# Fitting a Helical Minibinder to FliJ

The starting design is a 65-residue minibinder whose three helices sit against the flagellar export protein FliJ from Phyllobacterium. All structures and effects described here are computed predictions, and none has been tested by experiment.

Target sequence: MSIKPGSRQSLRGMIKLQVLAKARHEMELSRLNAQFGAITEENAALFRMQNDRFENGAGIVPADLIMKRLETNKAKQAGLSERMVREKRDLLAVSRTIDILRGRLRQLEQEMERAASAEEIEEYVIHTIVGGTSLP

Starting binder sequence: MSLRELLADLRFLRKNEAELREAARWFDEEEIEEMIRYAESQGLSPETIRAVREKIRRYWRARRR

Predicted structure:
């Protein structure tokens, strides 16, 4: 069914909601990237512990704890990567929807401008040719 | 007599200070206790173990605002 008052206000409202959704996806993606990066930093520290222990022979952190943490971190990063892929997909879909809606808004605004211009011309013609009766 | 033992414990603690800081940063409380039990099993003195616990607590307090 067509939106009979596909009014400018309705399209602007829809665009505003989509822009908000886009911002939420961007924030979530940023949060996921930060979490992924933090785990990368932790893994670097864990690898240094392993290397130091190999070269220097001493460590206060048990080797099996390091290995268990690395395996847990690998799983966490895999999950974060999957979530980031989904967020990127959703972000692109929202961005495309915004582009479509903005295009429709521009088209609607052009139609409204043409209609207003046509009405002005018609009103001018009536007042000029017919003698310009005042009321409405 | 435990002077040599104490000096070895202090050398061990100094050598592992960076590792201890990283552990405090990344590991949760249960993992830290596992680390402590491991240190105890390696023969570190109770005094050295108390020092390790205090360093962990200090790192945790510094991390929290």
């Amino acid at each position: 069914m067509s939106i009979k008052p596909g009014s400018r206000q309705s399209l602007r409202g829809m665009i505003k909601l989509q822009v908000l959704a886009k911002a939420r996806h961007e924030m979530e993606l940023s949060r996921l990237n930060a979490q992924f990066g933090a785990i990368t930093e932790e893994n670097a520290a864990l690898f240094r512990m392993q290397n130091d222990r190999f070269e220097n022979g001493a460590g206060i952190v048990p080797a099996d704890l390091i290995m268990k943490r690395l395996e847990t971190n690998k799983a966490k990063q895999a999950g974060l990567s999957e979530r980031m892929v989904r967020e990127k997909r959703d972000l692109l879909a929202v961005s495309r929807t915004i582009d479509i809606l903005r295009g429709r808004l521009r088209q609607l605004e052009q139609e409204m401008e043409r209609a207003a211009s046509a009405e002005e011309i018609e009103e001018y013609v009536i007042h000029t040719i017919v003698g310009g009766t005042s009321l409405p | 007599m435990s002077l040599r033992e104490l000096l070895a414990d202090l050398r061990f603690l100094r050598k592992n200070e960076a590792e201890l800081r990283e552990a405090a940063r990344w590991f949760d409380e249960e993992e830290i206790e596992e680390m402590i039990r491991y240190a105890e099993s390696q023969g570190l003195s109770p005094e050295t173990i108390r020092a390790v616990r205090e360093k962990i607590r200090r790192y945790w307090r510094a991390r929290r605002r």

The site consists of two helical stretches of FliJ and the loop between them. In that loop, target Ile60 is surrounded by binder Phe12, Asn16, Glu19, Leu20, Met35, Tyr38 and Val52. Binder Trp26 and Phe27 lie against the target helices, where binder Glu22, Arg25 and Glu31 form salt bridges with target Arg48, Glu41 and Arg69, respectively.

Each mutant is made from the running best, initially the starting design, and is compared with it. Substitutions are carried forward only when they improve predicted binding.

## The first helix against FliJ

For the Trp26Lys mutant, the predicted result is a large loss of binding relative to the running best. Binder Trp26 rests against target Glu41 and Glu42, while its backbone forms a hydrogen bond with target Arg69. Lysine might seem a natural partner for the glutamates, yet the mutant cannot be placed reliably on FliJ. A flexible, charged chain may be a poor replacement for a ring at the end of this helix.

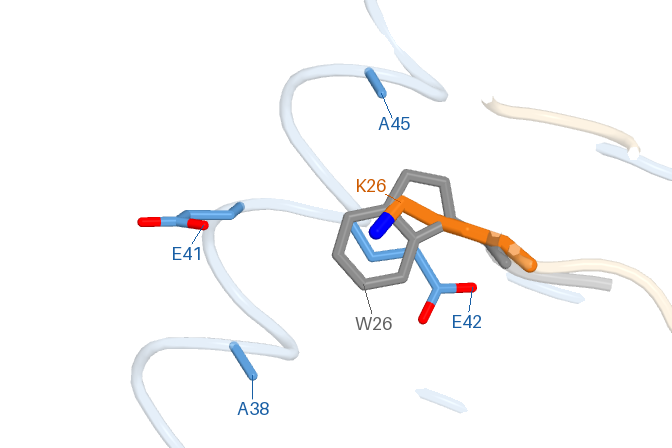
Trp26Lys is shown near target Glu41, Glu42 and Ala45, with the old side chain in gray, the new one in orange and target residues in blue. These views use one predicted model apiece and draw its polar contacts as dashes; the description keeps to bonds found in a majority of the models.

The predicted outcome of Glu19Trp is a large loss of binding. Binder Glu19 lies against target Met49, Gly59, Ile60 and Val61, pairs with target Arg53, and accepts hydrogen bonds from the target backbone at Ile60 and Val61. With tryptophan, no dependable model of the complex emerges. The indole ring is probably too bulky for a position so close to the loop backbone.

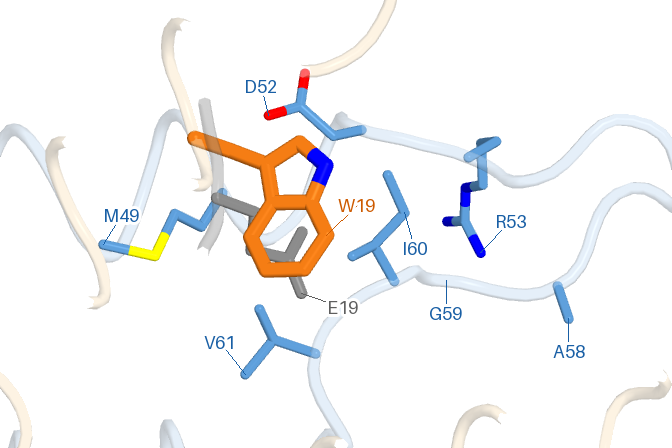
Glu19Trp is shown with target Met49, Arg53, Ile60 and Val61.

The Ala23Met mutant shows greatly reduced predicted binding. Binder Ala23 only grazes target Met49 and Val61, so a longer hydrophobic chain could in principle add packing. Instead, the binder's placement becomes uncertain, which suggests that there is little spare room beyond the alanine methyl group.

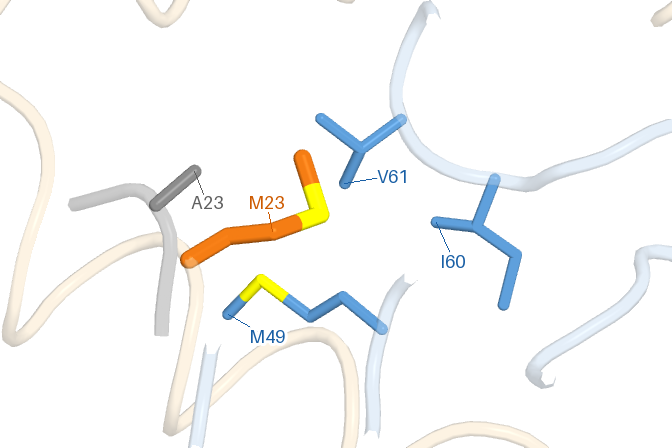
Ala23Met is shown beside target Met49, Ile60 and Val61.

## Charges facing the target helices

The computed effect of Glu22Lys on binding is roughly neutral. Binder Glu22 touches target Ala45 and Met49 and pairs with target Arg48, whereas lysine keeps only the methionine contact. Nearby, binder Arg25 and Trp26 lose contact with target Glu41, and the tryptophan picks up target Ala45, Leu46 and Met49. This new packing may offset the lost salt bridges.

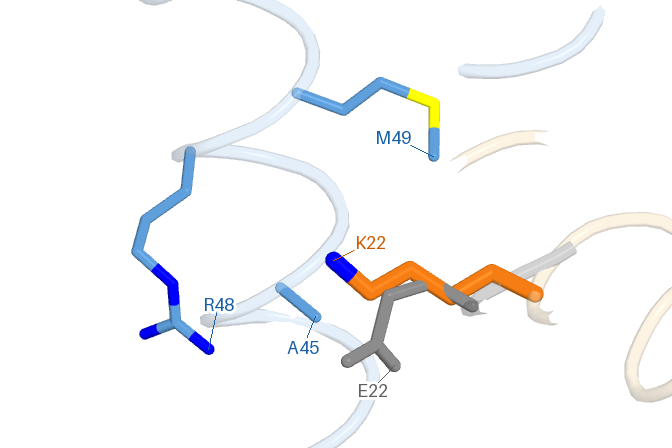
Glu22Lys is shown with target Ala45, Arg48 and Met49.

As a variant of the running best, Glu34Arg is predicted to be about equally effective at binding FliJ. Binder Glu34 sits near the like charge of target Asp64, and arginine turns that encounter into a salt bridge. The contacts do not explain the absence of a gain, although ion pairs exposed to water often contribute little. Neither charge reversal is kept.

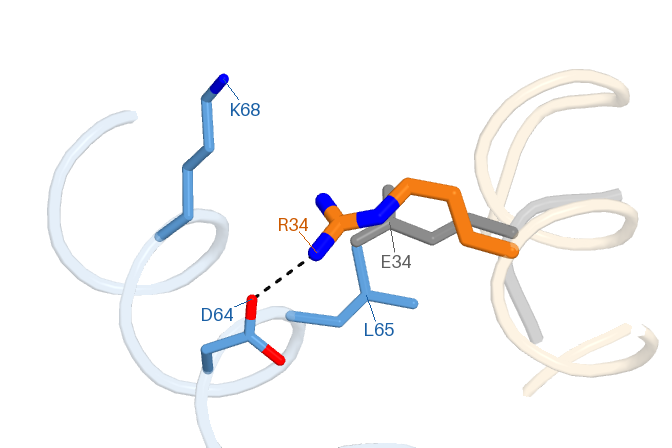
Glu34Arg is shown with target Asp64, Leu65 and Lys68.

## Hydrophobic contacts around target Ile60 and Leu65

When Glu19Val, Phe27Tyr and Tyr38Trp are examined together, the result is a large loss of predicted binding. Binder Phe27 normally nestles among target Leu46, Val61, Leu65 and Arg69, and binder Tyr38 covers target Ile60 and Pro62. The mutant enlarges both aromatic side chains and removes the polar group at position 19. It has no well-defined position on the target, and the loss cannot be assigned to any one substitution.

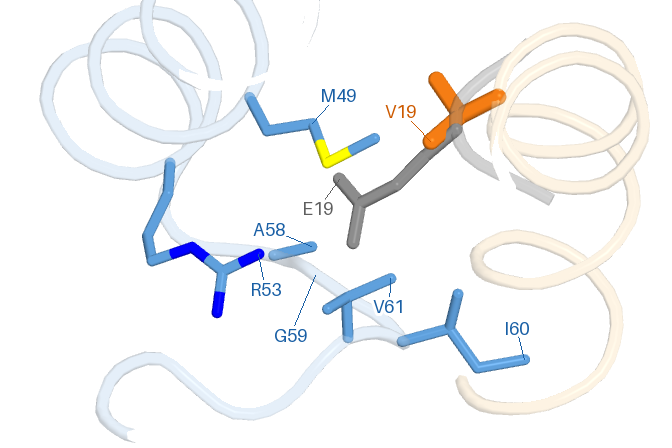
Glu19Val is shown near target Met49, Arg53, Ile60 and Val61, with the mutant laid onto the earlier design's pose.

The expected outcome of Phe12Tyr, Phe27Met and Tyr38Trp is a loss of binding. Binder Phe12 and Tyr38 both touch target Ile60, so the mutant alters the cover over that residue while replacing the ring beside target Leu65 with a flexible chain. A poorer hydrophobic fit is plausible, but the complex is too uncertain to reveal new contacts.

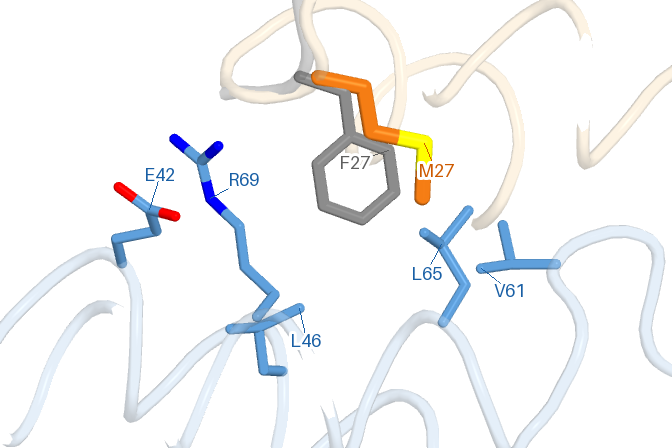
Phe27Met is shown among target Leu46, Val61, Leu65 and Arg69.

The Tyr38Leu mutant shows reduced binding in the prediction. Leucine is hydrophobic, but it is shorter than tyrosine and lacks the flat face that often favors packing against proline. Although the mutant gives no trustworthy structure, the result suggests that target Ile60 and Pro62 are better covered by the tyrosine ring.

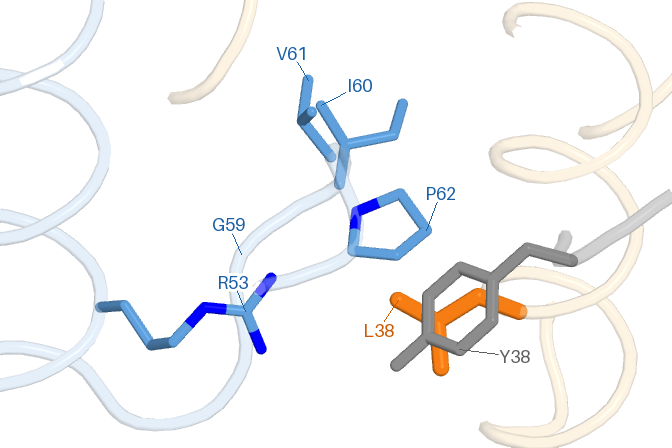
Tyr38Leu is shown beside target Gly59, Ile60, Val61 and Pro62.

The combined effect of Phe12Leu, Arg25Gln and Glu31Val on predicted binding is strongly negative. These substitutions remove a ring from beside target Ile60, along with the charges that pair with target Glu41 and Arg69. Any of these changes could contribute, and the mutant's binding geometry is unresolved.

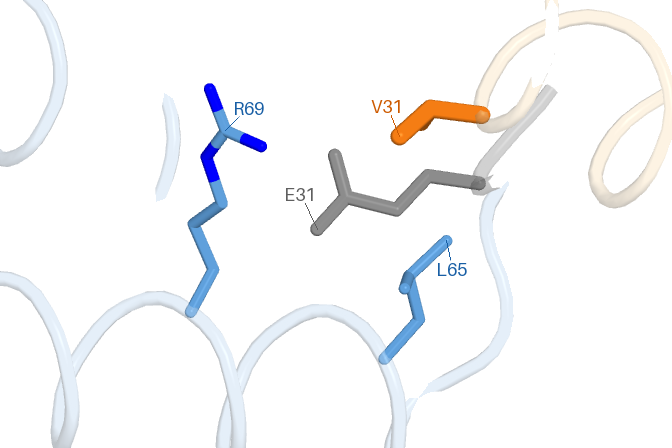
Glu31Val is shown with target Leu65 and Arg69.

Compared with the running best, Phe12Glu is predicted to be a much weaker binder. It puts a carboxylate where a phenyl ring meets target Ile60. No reliable complex is found, possibly because shedding water from a charge beside a hydrocarbon side chain is costly.

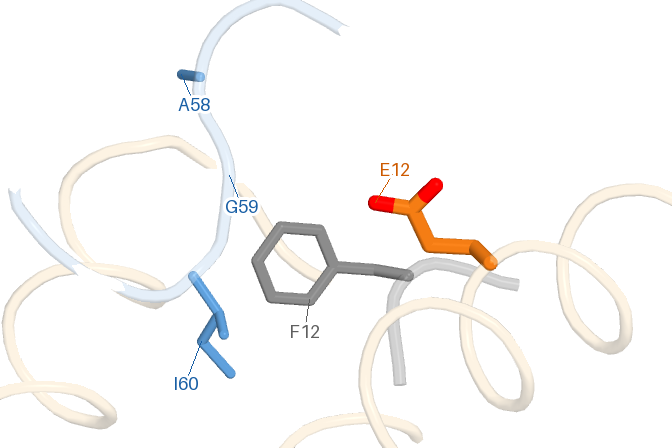
Phe12Glu is shown near target Ala58, Gly59 and Ile60.

For the mutant combining Glu34Asp, Met35Gly and Val52Lys, the computed result is a large loss of binding. Binder Met35 spans target Ile60, Val61 and Pro62, and glycine removes that side chain and tends to destabilize helices. Lysine introduces charge where binder Val52 touches target Ile60, while aspartate retains the negative charge near target Asp64. Disruption of the hydrophobic cluster is a reasonable inference, though the substitutions are not separated and the new contacts are unknown.

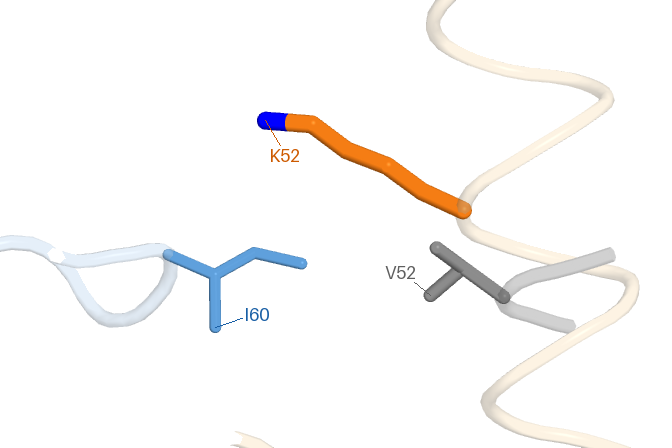
Val52Lys is shown near target Ile60, with the mutant laid onto the earlier design's pose.

## The helical face from target Glu41 to Met49

The predicted outcome of Asn16Val, Trp26Pro and Pro46Gly is no real change in binding. Binder Val16 still touches target Ile60, and binder position 46 makes no lasting contact in either form. Binder Pro26 gives up the tryptophan's packing but preserves the backbone hydrogen bond to target Arg69. Binder Ala24 now touches target Glu42, and binder Arg25 pairs with that glutamate and bonds through its backbone to target Arg69. These gains may balance the losses, which include the salt bridge from binder Glu19 to target Arg53. The starting design remains the running best.

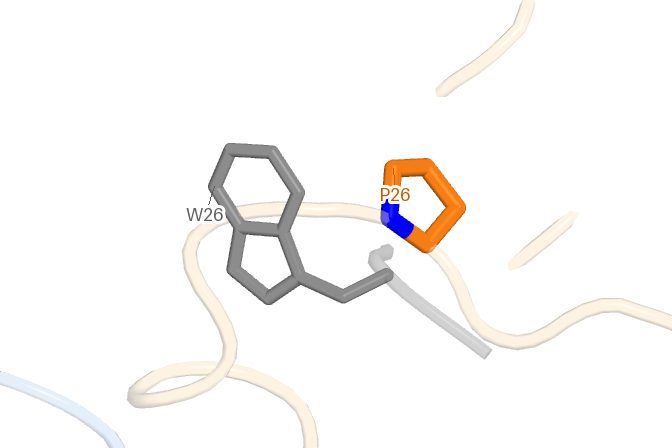
Trp26Pro is shown with the old binder laid onto the new pose and no target residue close enough to draw.

The Glu22Asp mutant shows improved predicted binding and becomes the running best. Aspartate, shorter by a methylene group, keeps the salt bridge to target Arg48 and the contact with target Ala45 but no longer reaches target Met49. Elsewhere, binder Tyr38 gains contact with target Val61, and binder Asn16 leaves target Ile60. The shorter acid may let the helix seat more comfortably.

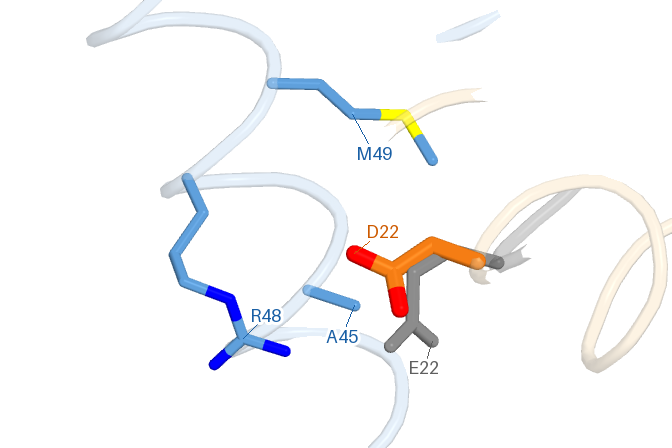
Glu22Asp is shown with target Ala45, Arg48 and Met49.

## The target loop from Asp52 to Pro62

The modelled effect of Glu19Tyr on binding is strongly negative. In the running best, binder Glu19 still engages target Arg53 and the backbone of target Ile60 and Val61. Tyrosine, like tryptophan, leaves the complex poorly defined, reinforcing the inference that a large ring does not fit here.

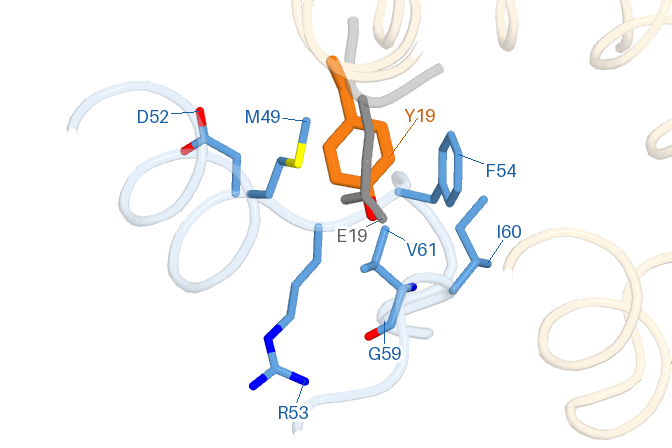
Glu19Tyr is shown with target Met49, Asp52, Arg53, Ile60 and Val61.

As a variant of the running best, Glu19Ser is predicted to be a stronger binder, and it is carried forward. Serine gives up the glutamate's contacts and forms a hydrogen bond with target Asp52. Binder Phe12 and Asn16 now reach target Gly59, and binder Lys15 meets target Asn56. The glutamate is thus replaceable despite its extensive interactions, perhaps because a small polar side chain lets the loop settle closer to the helix.

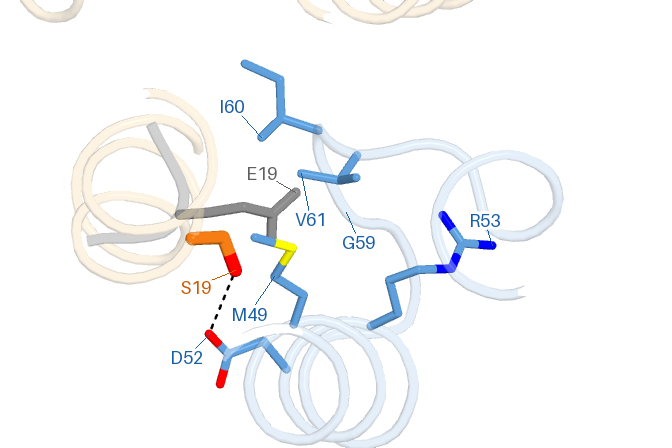
Glu19Ser is shown with target Asp52, Arg53, Gly59, Ile60 and Val61.

With Asn16His, Trp26Tyr and Met35Ile together, the predicted result is a gain in binding over the running best. Binder His16 trades the asparagine's hydrogen bond to the backbone of target Ile60 for one to target Asp52, and adds contact with target Asn56. Binder Tyr26 touches target Ala45 in place of Glu41, retaining contact with target Glu42 and the backbone bond to target Arg69. Binder Ile35 stays on target Ile60 and Val61 while exchanging target Pro62 for Leu65. Either polar bonding or repacking could account for the gain, and all three substitutions are kept.

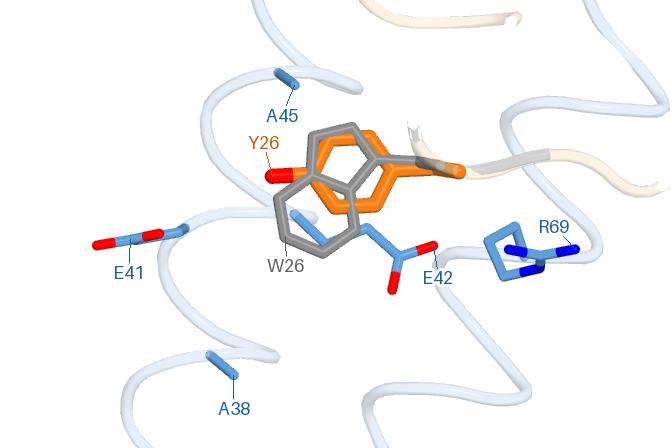
Trp26Tyr is shown with target Glu41, Glu42, Ala45 and Arg69.

The computed outcome of Asp9Ala is a gain in binding, and the substitution is retained. Neither side chain makes a persistent contact with FliJ, so the effect appears indirect. Binder Phe12 shifts from target Ile60 to Phe54, and binder Ser19 and Asp22 gain packing against target Asp52 and Met49, respectively, while binder Lys15 and His16 give up some loop contact. Alanine may stabilize the first helix, but the contacts do not establish the cause.

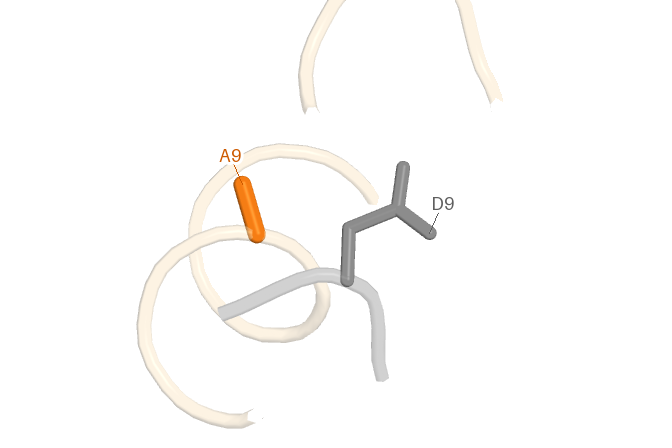
Asp9Ala is shown with the old binder laid onto the new pose and no target residue close enough to draw.

## The interface as a whole

The best design overall carries Asp9Ala, Asn16His, Glu19Ser, Glu22Asp, Trp26Tyr and Met35Ile. It is predicted to bind far better than the starting design, and its interface is modelled with confidence.

Final binder sequence: MSLRELLAALRFLRKHEASLRDAARYFDEEEIEEIIRYAESQGLSPETIRAVREKIRRYWRARRR

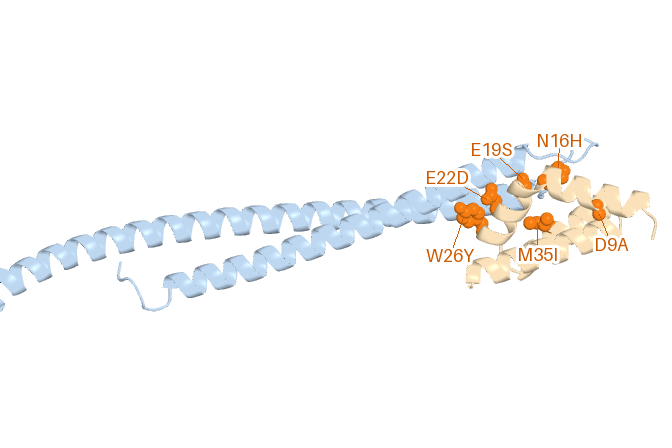
The final complex is shown with the target in pale blue, the binder in pale orange and the side chains that differ from the start as orange spheres.

Along the FliJ loop, the predictions favor hydrogen-bonding partners for target Asp52, supplied by a small serine at binder position 19 and a histidine at 16. They also favor hydrophobic cover, with binder Phe12 on target Phe54, binder Tyr38 across target Gly59 to Pro62, and binder Ile35 against target Val61, Pro62 and Leu65. Binder Gln42 adds packing against target Phe54 and a hydrogen bond to target Asn56.

Along the target helices, the favored design places a short acid at binder position 22 opposite target Arg48, and binder Phe27 against target Leu46, Met49 and Leu65. Target Arg69 is held by binder Glu31 and the backbone of binder Tyr26. The predictions argue against large rings at binder position 19, methionine at 23, lysine at 26, a negative charge at 12 and leucine in place of the tyrosine at 38. On this surface, they reward side chains of suitable size and shape more than an added opposite charge.